The starting design is an antibody Fv that, as modelled, sits across a helical face and the neighbouring strands of a GNAT family acetyltransferase from Roseateles toxinivorans. All structures and outcomes here are computed, so designs are judged by predicted interface scores rather than measured affinities.

Target: MQIRRASASDLPPFVALQLAGWRLAYRDLLPASLLGPQLEQEKKAFWALRFAQQTENQLLAVVSEGGKCLGLVCAFRAAPVDGGCYIEHIYVAPEAHRRGLGRELMSYAVR

Starting design: VH: EVQLQQSGAELVKAGASVKLSCPASGLTYTDFYSHWVKQRPEQGLEWIGRIYLGGGYTKFDPKFQGKATITADTSSNTAYLQLSSLTSEDTAVYYCARELFGDMVYWGQGTTLTVSS VL: DIQMTQSSSSFSVSLGDRVTITCKATEDVKAYVAWYQQKPGSAPRLLISGATLLKTGVPSRFSGSGSGKDYTLSITSLQTEDVATYYCQQDLNSVYTFGGGTKLEIK

This is the structural model for those sequences.
Amino acid sequence: MQIRRASASDLPPFVALQLAGWRLAYRDLLPASLLGPQLEQEKKAFWALRFAQQTENQLLAVVSEGGKCLGLVCAFRAAPVDGGCYIEHIYVAPEAHRRGLGRELMSYAVR
Amino acid sequence: EVQLQQSGAELVKAGASVKLSCPASGLTYTDFYSHWVKQRPEQGLEWIGRIYLGGGYTKFDPKFQGKATITADTSSNTAYLQLSSLTSEDTAVYYCARELFGDMVYWGQGTTLTVSS
Amino acid sequence: DIQMTQSSSSFSVSLGDRVTITCKATEDVKAYVAWYQQKPGSAPRLLISGATLLKTGVPSRFSGSGSGKDYTLSITSLQTEDVATYYCQQDLNSVYTFGGGTKLEIK
């Protein structure tokens, strides 16, 4: 299990992981149109912006195992108004749940 | 099918506290945020804050820090909004919304809060 | 704090009109803009996210555009069901701010 800052090469595998996880989890709960190609396009654009704009105050980190992406955290450090760390988004693939990876990503983000 | 069935209307005296609930059905996953939004009569929408259902982390608009507390119970799939030290300015409709895939997609019907003197 | 300003609080419109609603941010919000429709007595409905991305089930007569601080919602060939109040909303850095709303009224 490795946690590190994300790089541009992490974007495609993470988006694919998130979409597959959501489609599996929600295929019987949500309309198929919400899980279709528009979702993929929207999330690819969403994450591409965040991957391009990493700064000292904005952190993206991935957790992987054997080179396979299992999750990601997006955080803002030292927010100008309130200070401290603000977690914008955190995702762990369903097959990796119940292993404490969410807590590990959180611990990494607040360091 | 996702449904957010908010608690019923409240009439509460100034100075008291109130806790509004937003149980959801059709969501069995905790990767999403629950939001609360205020709308006073004849006024626009004001974001209060959100909670990450999987970890309990919250973020508030500064205007509501100290006024609002947001909590969730993942076992009952319910989000809560508590408002303290109520005044007439707190008279409003309060909406909960569930963020899905980064967007506030599902909204409750709203709970009307009336604060009496 | 990023504030969103909708310059018109209301428009008088006719069926079939092209309607343009504008929203101005106090800072560059990098297209982190959504548009909502709200009818009286109902919760808001998300129409557009990411400034331009039309949500599933929203009629194609709706479109969004803009960049930086300036964003626009357009409705071509206005229909009766489009009479509502429209809100812009930014979520840059996951702090959410709504505009004041623009109400459409039939002449």

Residues are numbered sequentially along each chain, not by an antibody scheme, and HC and LC mark the binder's heavy and light chains. HC F101 lies against target W22, Y26, L30, L35 and L39, while CDR-H2 meets target Y86, I90 and M106. LC K55 forms a salt bridge with target E42, and LC Y32 rests on target L49 and R50. This design is the initial lead.

## HC Y29F

HC Y29, in CDR-H1, leans on target Y26. What happens without its hydroxyl? The design is a better predicted binder and becomes the current lead. HC F29 makes no lasting contact here, but HC L27 now meets target Y26, L29 and L30, suggesting that the loop resettles against this hydrophobic patch.

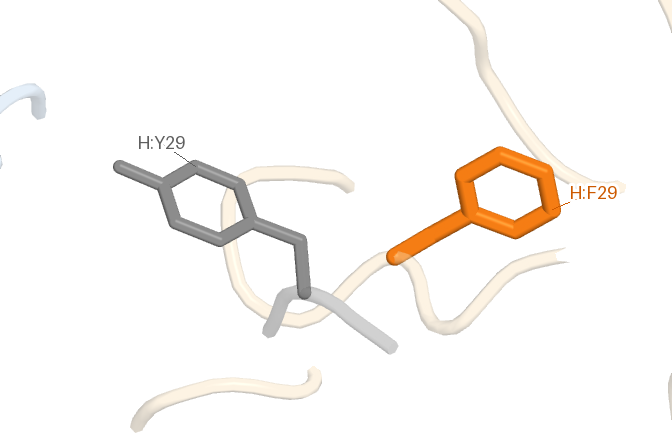
HC Y29F, with the old side chain gray and the new one orange; target residues, blue in the close-ups, are too distant to appear. Each close-up shows one of several predicted models, with close polar atoms joined by dashes; the text counts only contacts that most of the models share.

## LC S94F

LC S94, in CDR-L3, sits against target E88. Is there room for a ring? The design is far inferior by the score, with no reliable docking. Phenylalanine is probably too bulky for this polar spot.

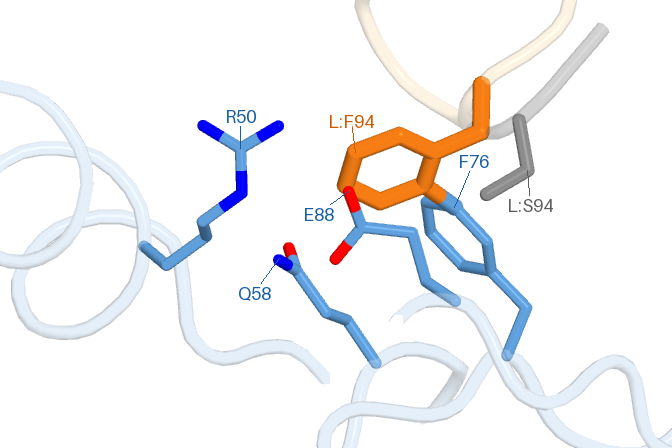
LC S94F with target R50, Q58, F76 and E88.

## HC L100N

HC L100, in CDR-H3, touches target L30. Can a similarly sized amide stand in? The mutation is expected to reduce affinity sharply, and no convincing pose emerges. Asparagine likely pays to shed water beside a leucine that offers no hydrogen bond in return.

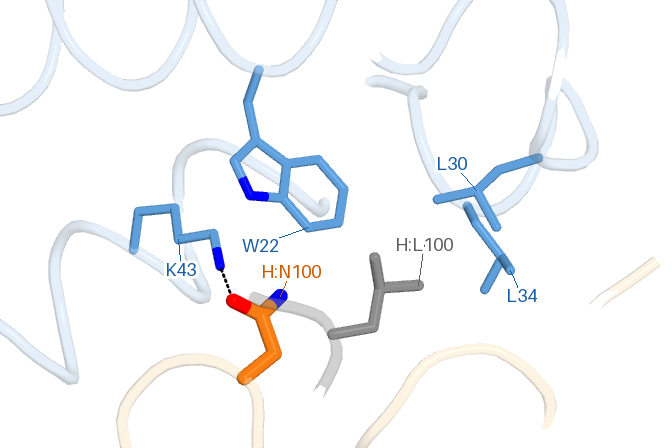
HC L100N with target W22, L30, L34 and K43.

## HC Y52I + LC K30Y

HC Y52 rests on target I90, while LC K30 grazes target L49 and Q53. How does trading a ring away at one site and adding one at the other fare? The design is a much poorer predicted binder, and its placement is uncertain. Isoleucine may cover target I90 less well, but either mutation could be responsible.

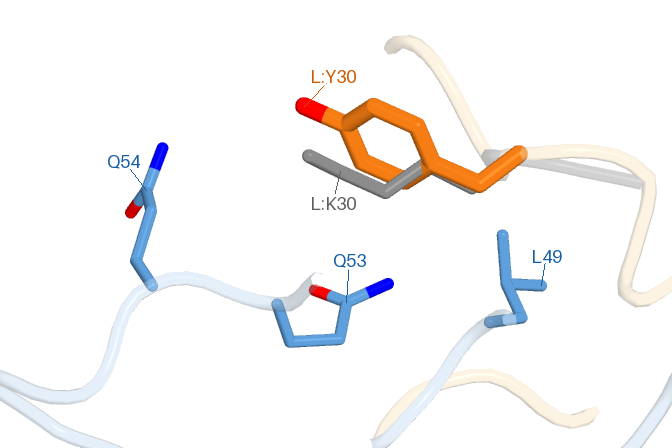
LC K30Y, overlaid on the earlier pose, with target L49, Q53 and Q54.

## HC Y106R + LC S49T

HC Y106 brushes target L30 and L34, and the framework residue LC S49 just reaches target E42. Do such marginal contacts matter? By the score this design is far inferior, and it finds no dependable pose. A charge beside leucines or an extra methyl in tight quarters might be the cause.

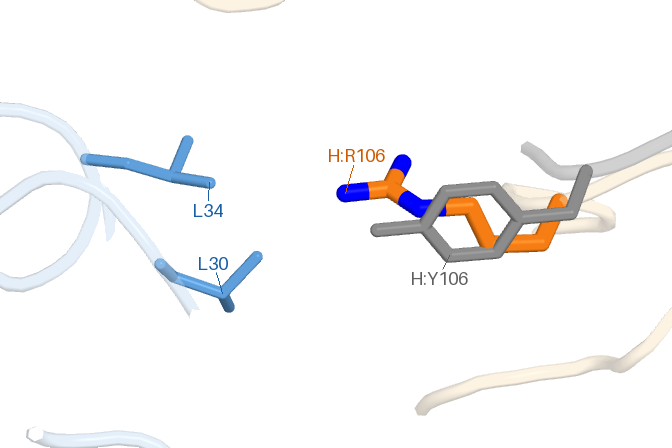
HC Y106R with target L30 and L34.

## HC Y57F + LC N93L

HC Y57 contacts target M106, and LC N93 contacts target F76. What if both become less polar? The pair is expected to enhance affinity and joins the current lead. Both contacts persist, and hydrogen bonds appear from HC D31 to target Y26 and from LC S94 to target E88. Nonpolar side chains plausibly suit methionine and phenylalanine partners, though neither mutation is tested alone.

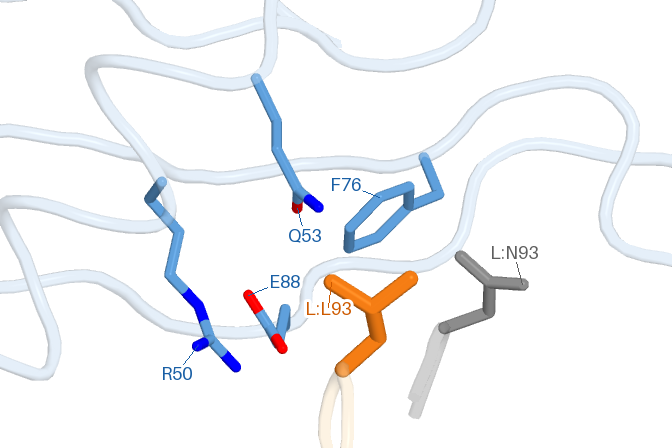
LC N93L with target R50, Q53, F76 and E88.

## HC F32L + HC R50E

HC F32 lies on target W22 and Y26, while HC R50 hydrogen-bonds to target Y86 and the E88 backbone. Can the interface absorb a smaller hydrophobe and a reversed charge? Predicted binding is much poorer, with no trustworthy pose. Glutamate cannot donate hydrogen bonds as arginine does and may repel target E88, although the lost ring could also matter.

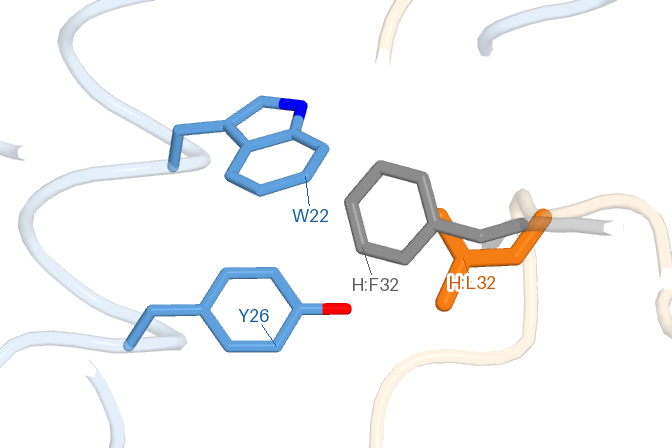
HC F32L with target W22 and Y26.

## LC L92T

LC L92 only skims target L49. Would a smaller, more polar residue do? The design is far inferior by the score. Threonine holds no steady contact, LC K30 leaves target L49, and LC Y32 loses its hydrogen bond to target R50, though LC T56 gains one to target Q38. The leucine may support the neighbouring CDR-L1.

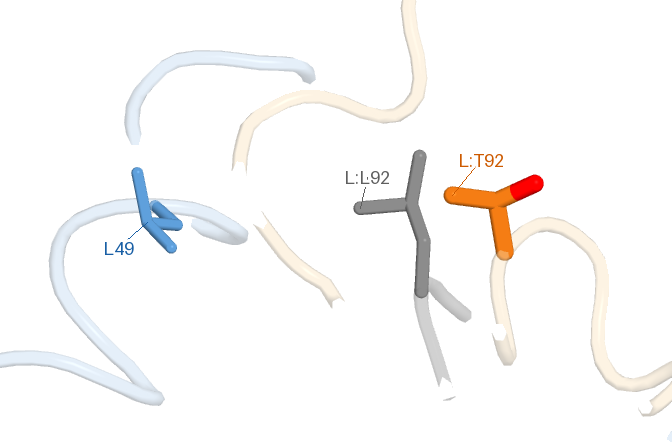
LC L92T with target L49.

## LC S94F on a different lead

LC S94 now hydrogen-bonds to target Y86, E88 and H89 through its backbone or side chain. Does phenylalanine fare differently here? It is again expected to reduce affinity greatly, leaving the docking unresolved. The ring removes the hydroxyl and probably crowds the target's strand.

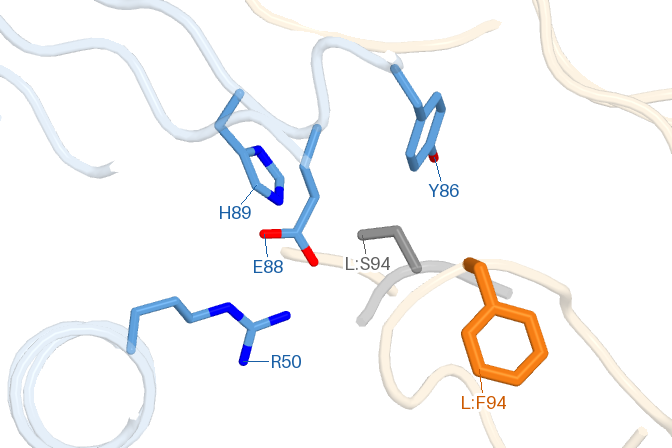
LC S94F, overlaid on the earlier pose, with target R50, Y86, E88 and H89.

## LC Y32F

LC Y32 lies against target L49 and R50 and hydrogen-bonds to the latter. What is its hydroxyl worth? Without it the design is a far better predicted binder, and it becomes the current lead. The ring now contacts target F46 and L49, which suggests that a hydrophobic fit outweighs the hydrogen bond. Elsewhere HC Y33 gives up the target I87 backbone and engages target H89, HC D31 settles against target Y26, and HC F32 leaves target W22.

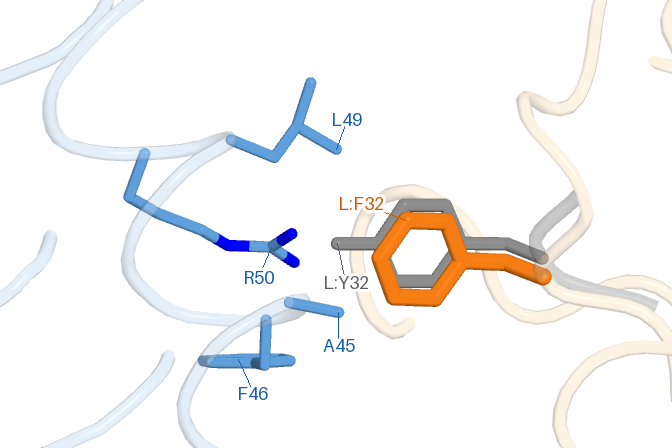
LC Y32F with target A45, F46, L49 and R50.

## HC R50Y

HC R50 still hydrogen-bonds to target Y86 and the E88 backbone. Can tyrosine take over? The design is far inferior by the score, without a credible pose. Arginine's flexible reach, hydrogen-bond donors and positive charge near target E88 seem hard to replace.

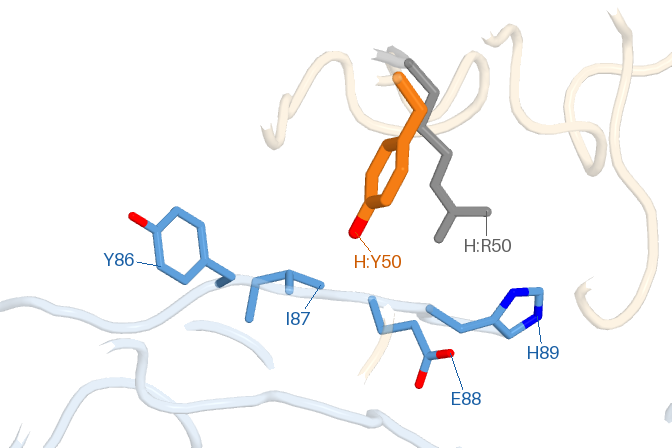
HC R50Y with target Y86, I87, E88 and H89.

## LC S94R

LC S94 nestles against target Y86 and E88, hydrogen-bonding to each. Could arginine pair with that glutamate? The design is a much poorer predicted binder. No salt bridge forms, and the arginine only grazes target Y86, while HC Y33 loses its hydrogen bond to target H89. As with phenylalanine, size is the likely problem.

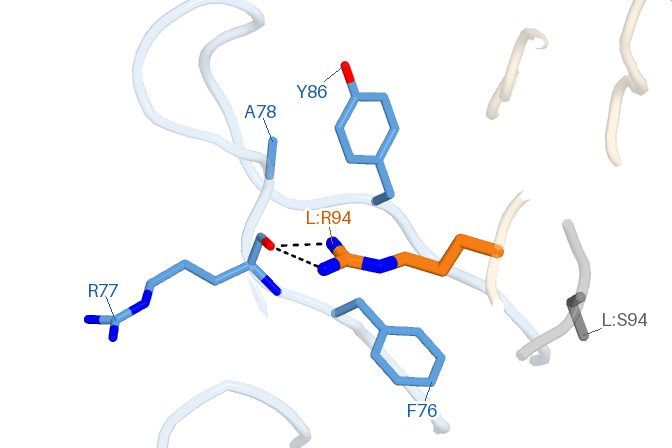
LC S94R, with the old binder overlaid on the new pose, beside target F76, R77, A78 and Y86.

## HC L27V + LC S94R

HC L27 touches target L29, and LC S94 meets target Y86 and E88. Does shortening the leucine alter the response to arginine? The pair is expected to reduce affinity severely. Valine still reaches target L29, but arginine retains only a backbone hydrogen bond to target Y86, and HC Y33 leaves target H89. LC S94R alone could account for the drop, so valine's effect is unclear.

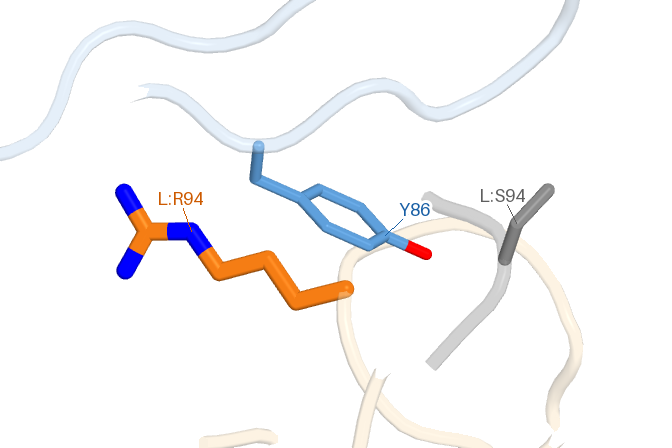
LC S94R, with the old binder overlaid on the new pose, beside target Y86.

## HC V105L

HC V105, in CDR-H3, contacts target L34. Does a longer hydrophobe make a difference? The design is about level by the score, and the current lead stays. Leucine keeps that contact, so either side chain appears to fit, although HC D31 loosens from target Y26 and LC K55 from target Q38.

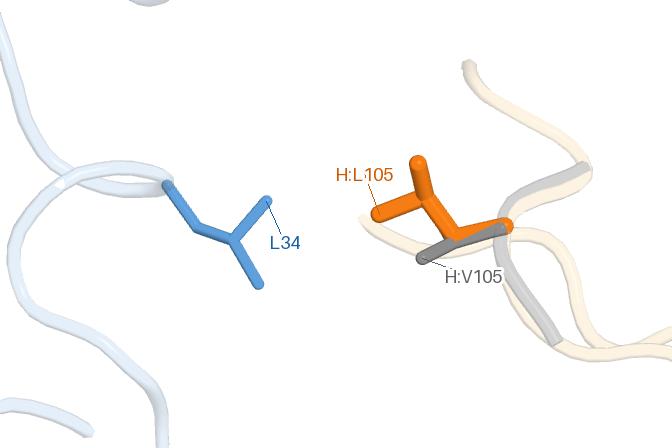
HC V105L with target L34.

## HC F57I

HC F57 spans target I87, I90 and M106. Is any hydrophobe enough here? Isoleucine makes a poorer predicted binder. It keeps target I87 and M106 but misses I90, and HC Y33 no longer lies against target H89. A broad ring probably covers this patch better.

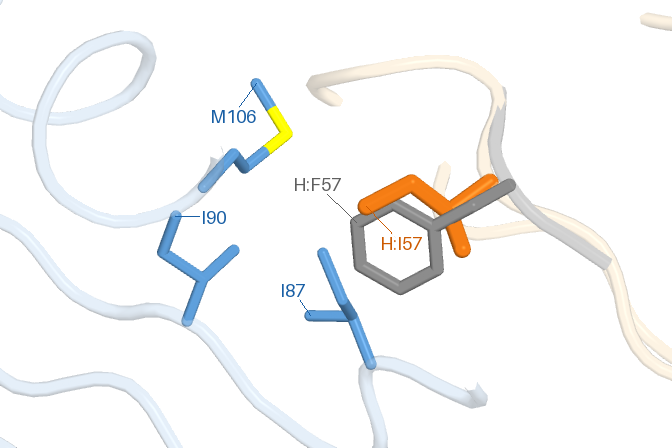
HC F57I with target I87, I90 and M106.

## HC Y52L + LC L53T

HC Y52 rests on target I90, and LC L53 on target Q41 and E42. How do smaller side chains fare? The design is far inferior by the score. Threonine meets target Q38 and hydrogen-bonds to target E42, but leucine scarcely reaches target I90, and HC D31 parts from target Y26. Together with the design carrying HC Y52I, this hints that the ring matters, though neither design isolates it.

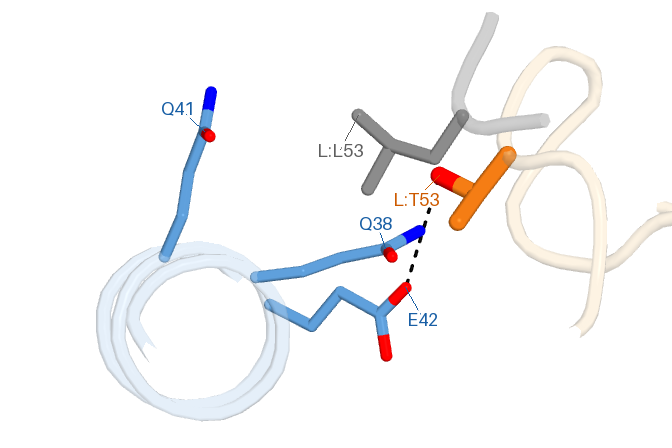
LC L53T with target Q38, Q41 and E42.

## The resulting design

The best design carries HC Y29F + HC Y57F + LC N93L + LC Y32F. It is a far better predicted binder than the start, with a confidently modelled interface.

Its sequence: VH: EVQLQQSGAELVKAGASVKLSCPASGLTFTDFYSHWVKQRPEQGLEWIGRIYLGGGFTKFDPKFQGKATITADTSSNTAYLQLSSLTSEDTAVYYCARELFGDMVYWGQGTTLTVSS VL: DIQMTQSSSSFSVSLGDRVTITCKATEDVKAFVAWYQQKPGSAPRLLISGATLLKTGVPSRFSGSGSGKDYTLSITSLQTEDVATYYCQQDLLSVYTFGGGTKLEIK

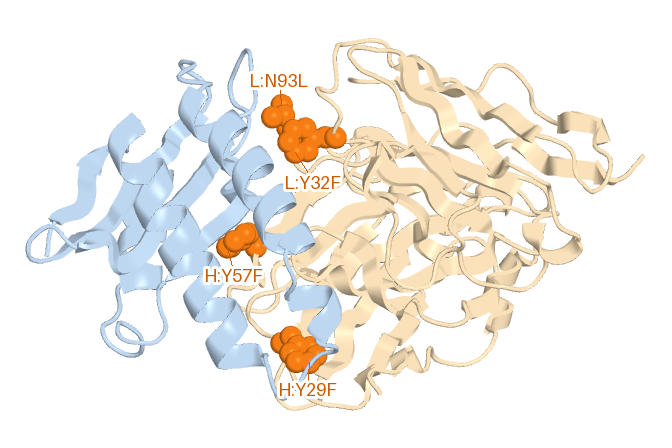
The whole final complex, target pale blue and binder pale orange, with side chains that differ from the start as orange spheres.

## What this target wants

The predictions favor hydrophobic side chains over the target's W22, Y26 and helical-face leucines, supplied by HC F101, L100, L27, F32 and F29, which in this model reaches target Y26 and L30. Valine or leucine serves at HC 105. They also favor phenylalanine at LC 32 against target F46 and L49, a ring at HC 57 across target I87, I90 and M106, and probably HC Y52 beside target I90 and LC L93 beside target F76.

Around target Y86, E88 and H89, the models prefer a close polar fit from HC R50, HC Y33 and the small LC S94, while LC K55 keeps its salt bridge to target E42. They disfavor bulk at LC 94, replacing HC R50, and polar substitutes for HC L100 or LC L92, however light the latter's contact looks.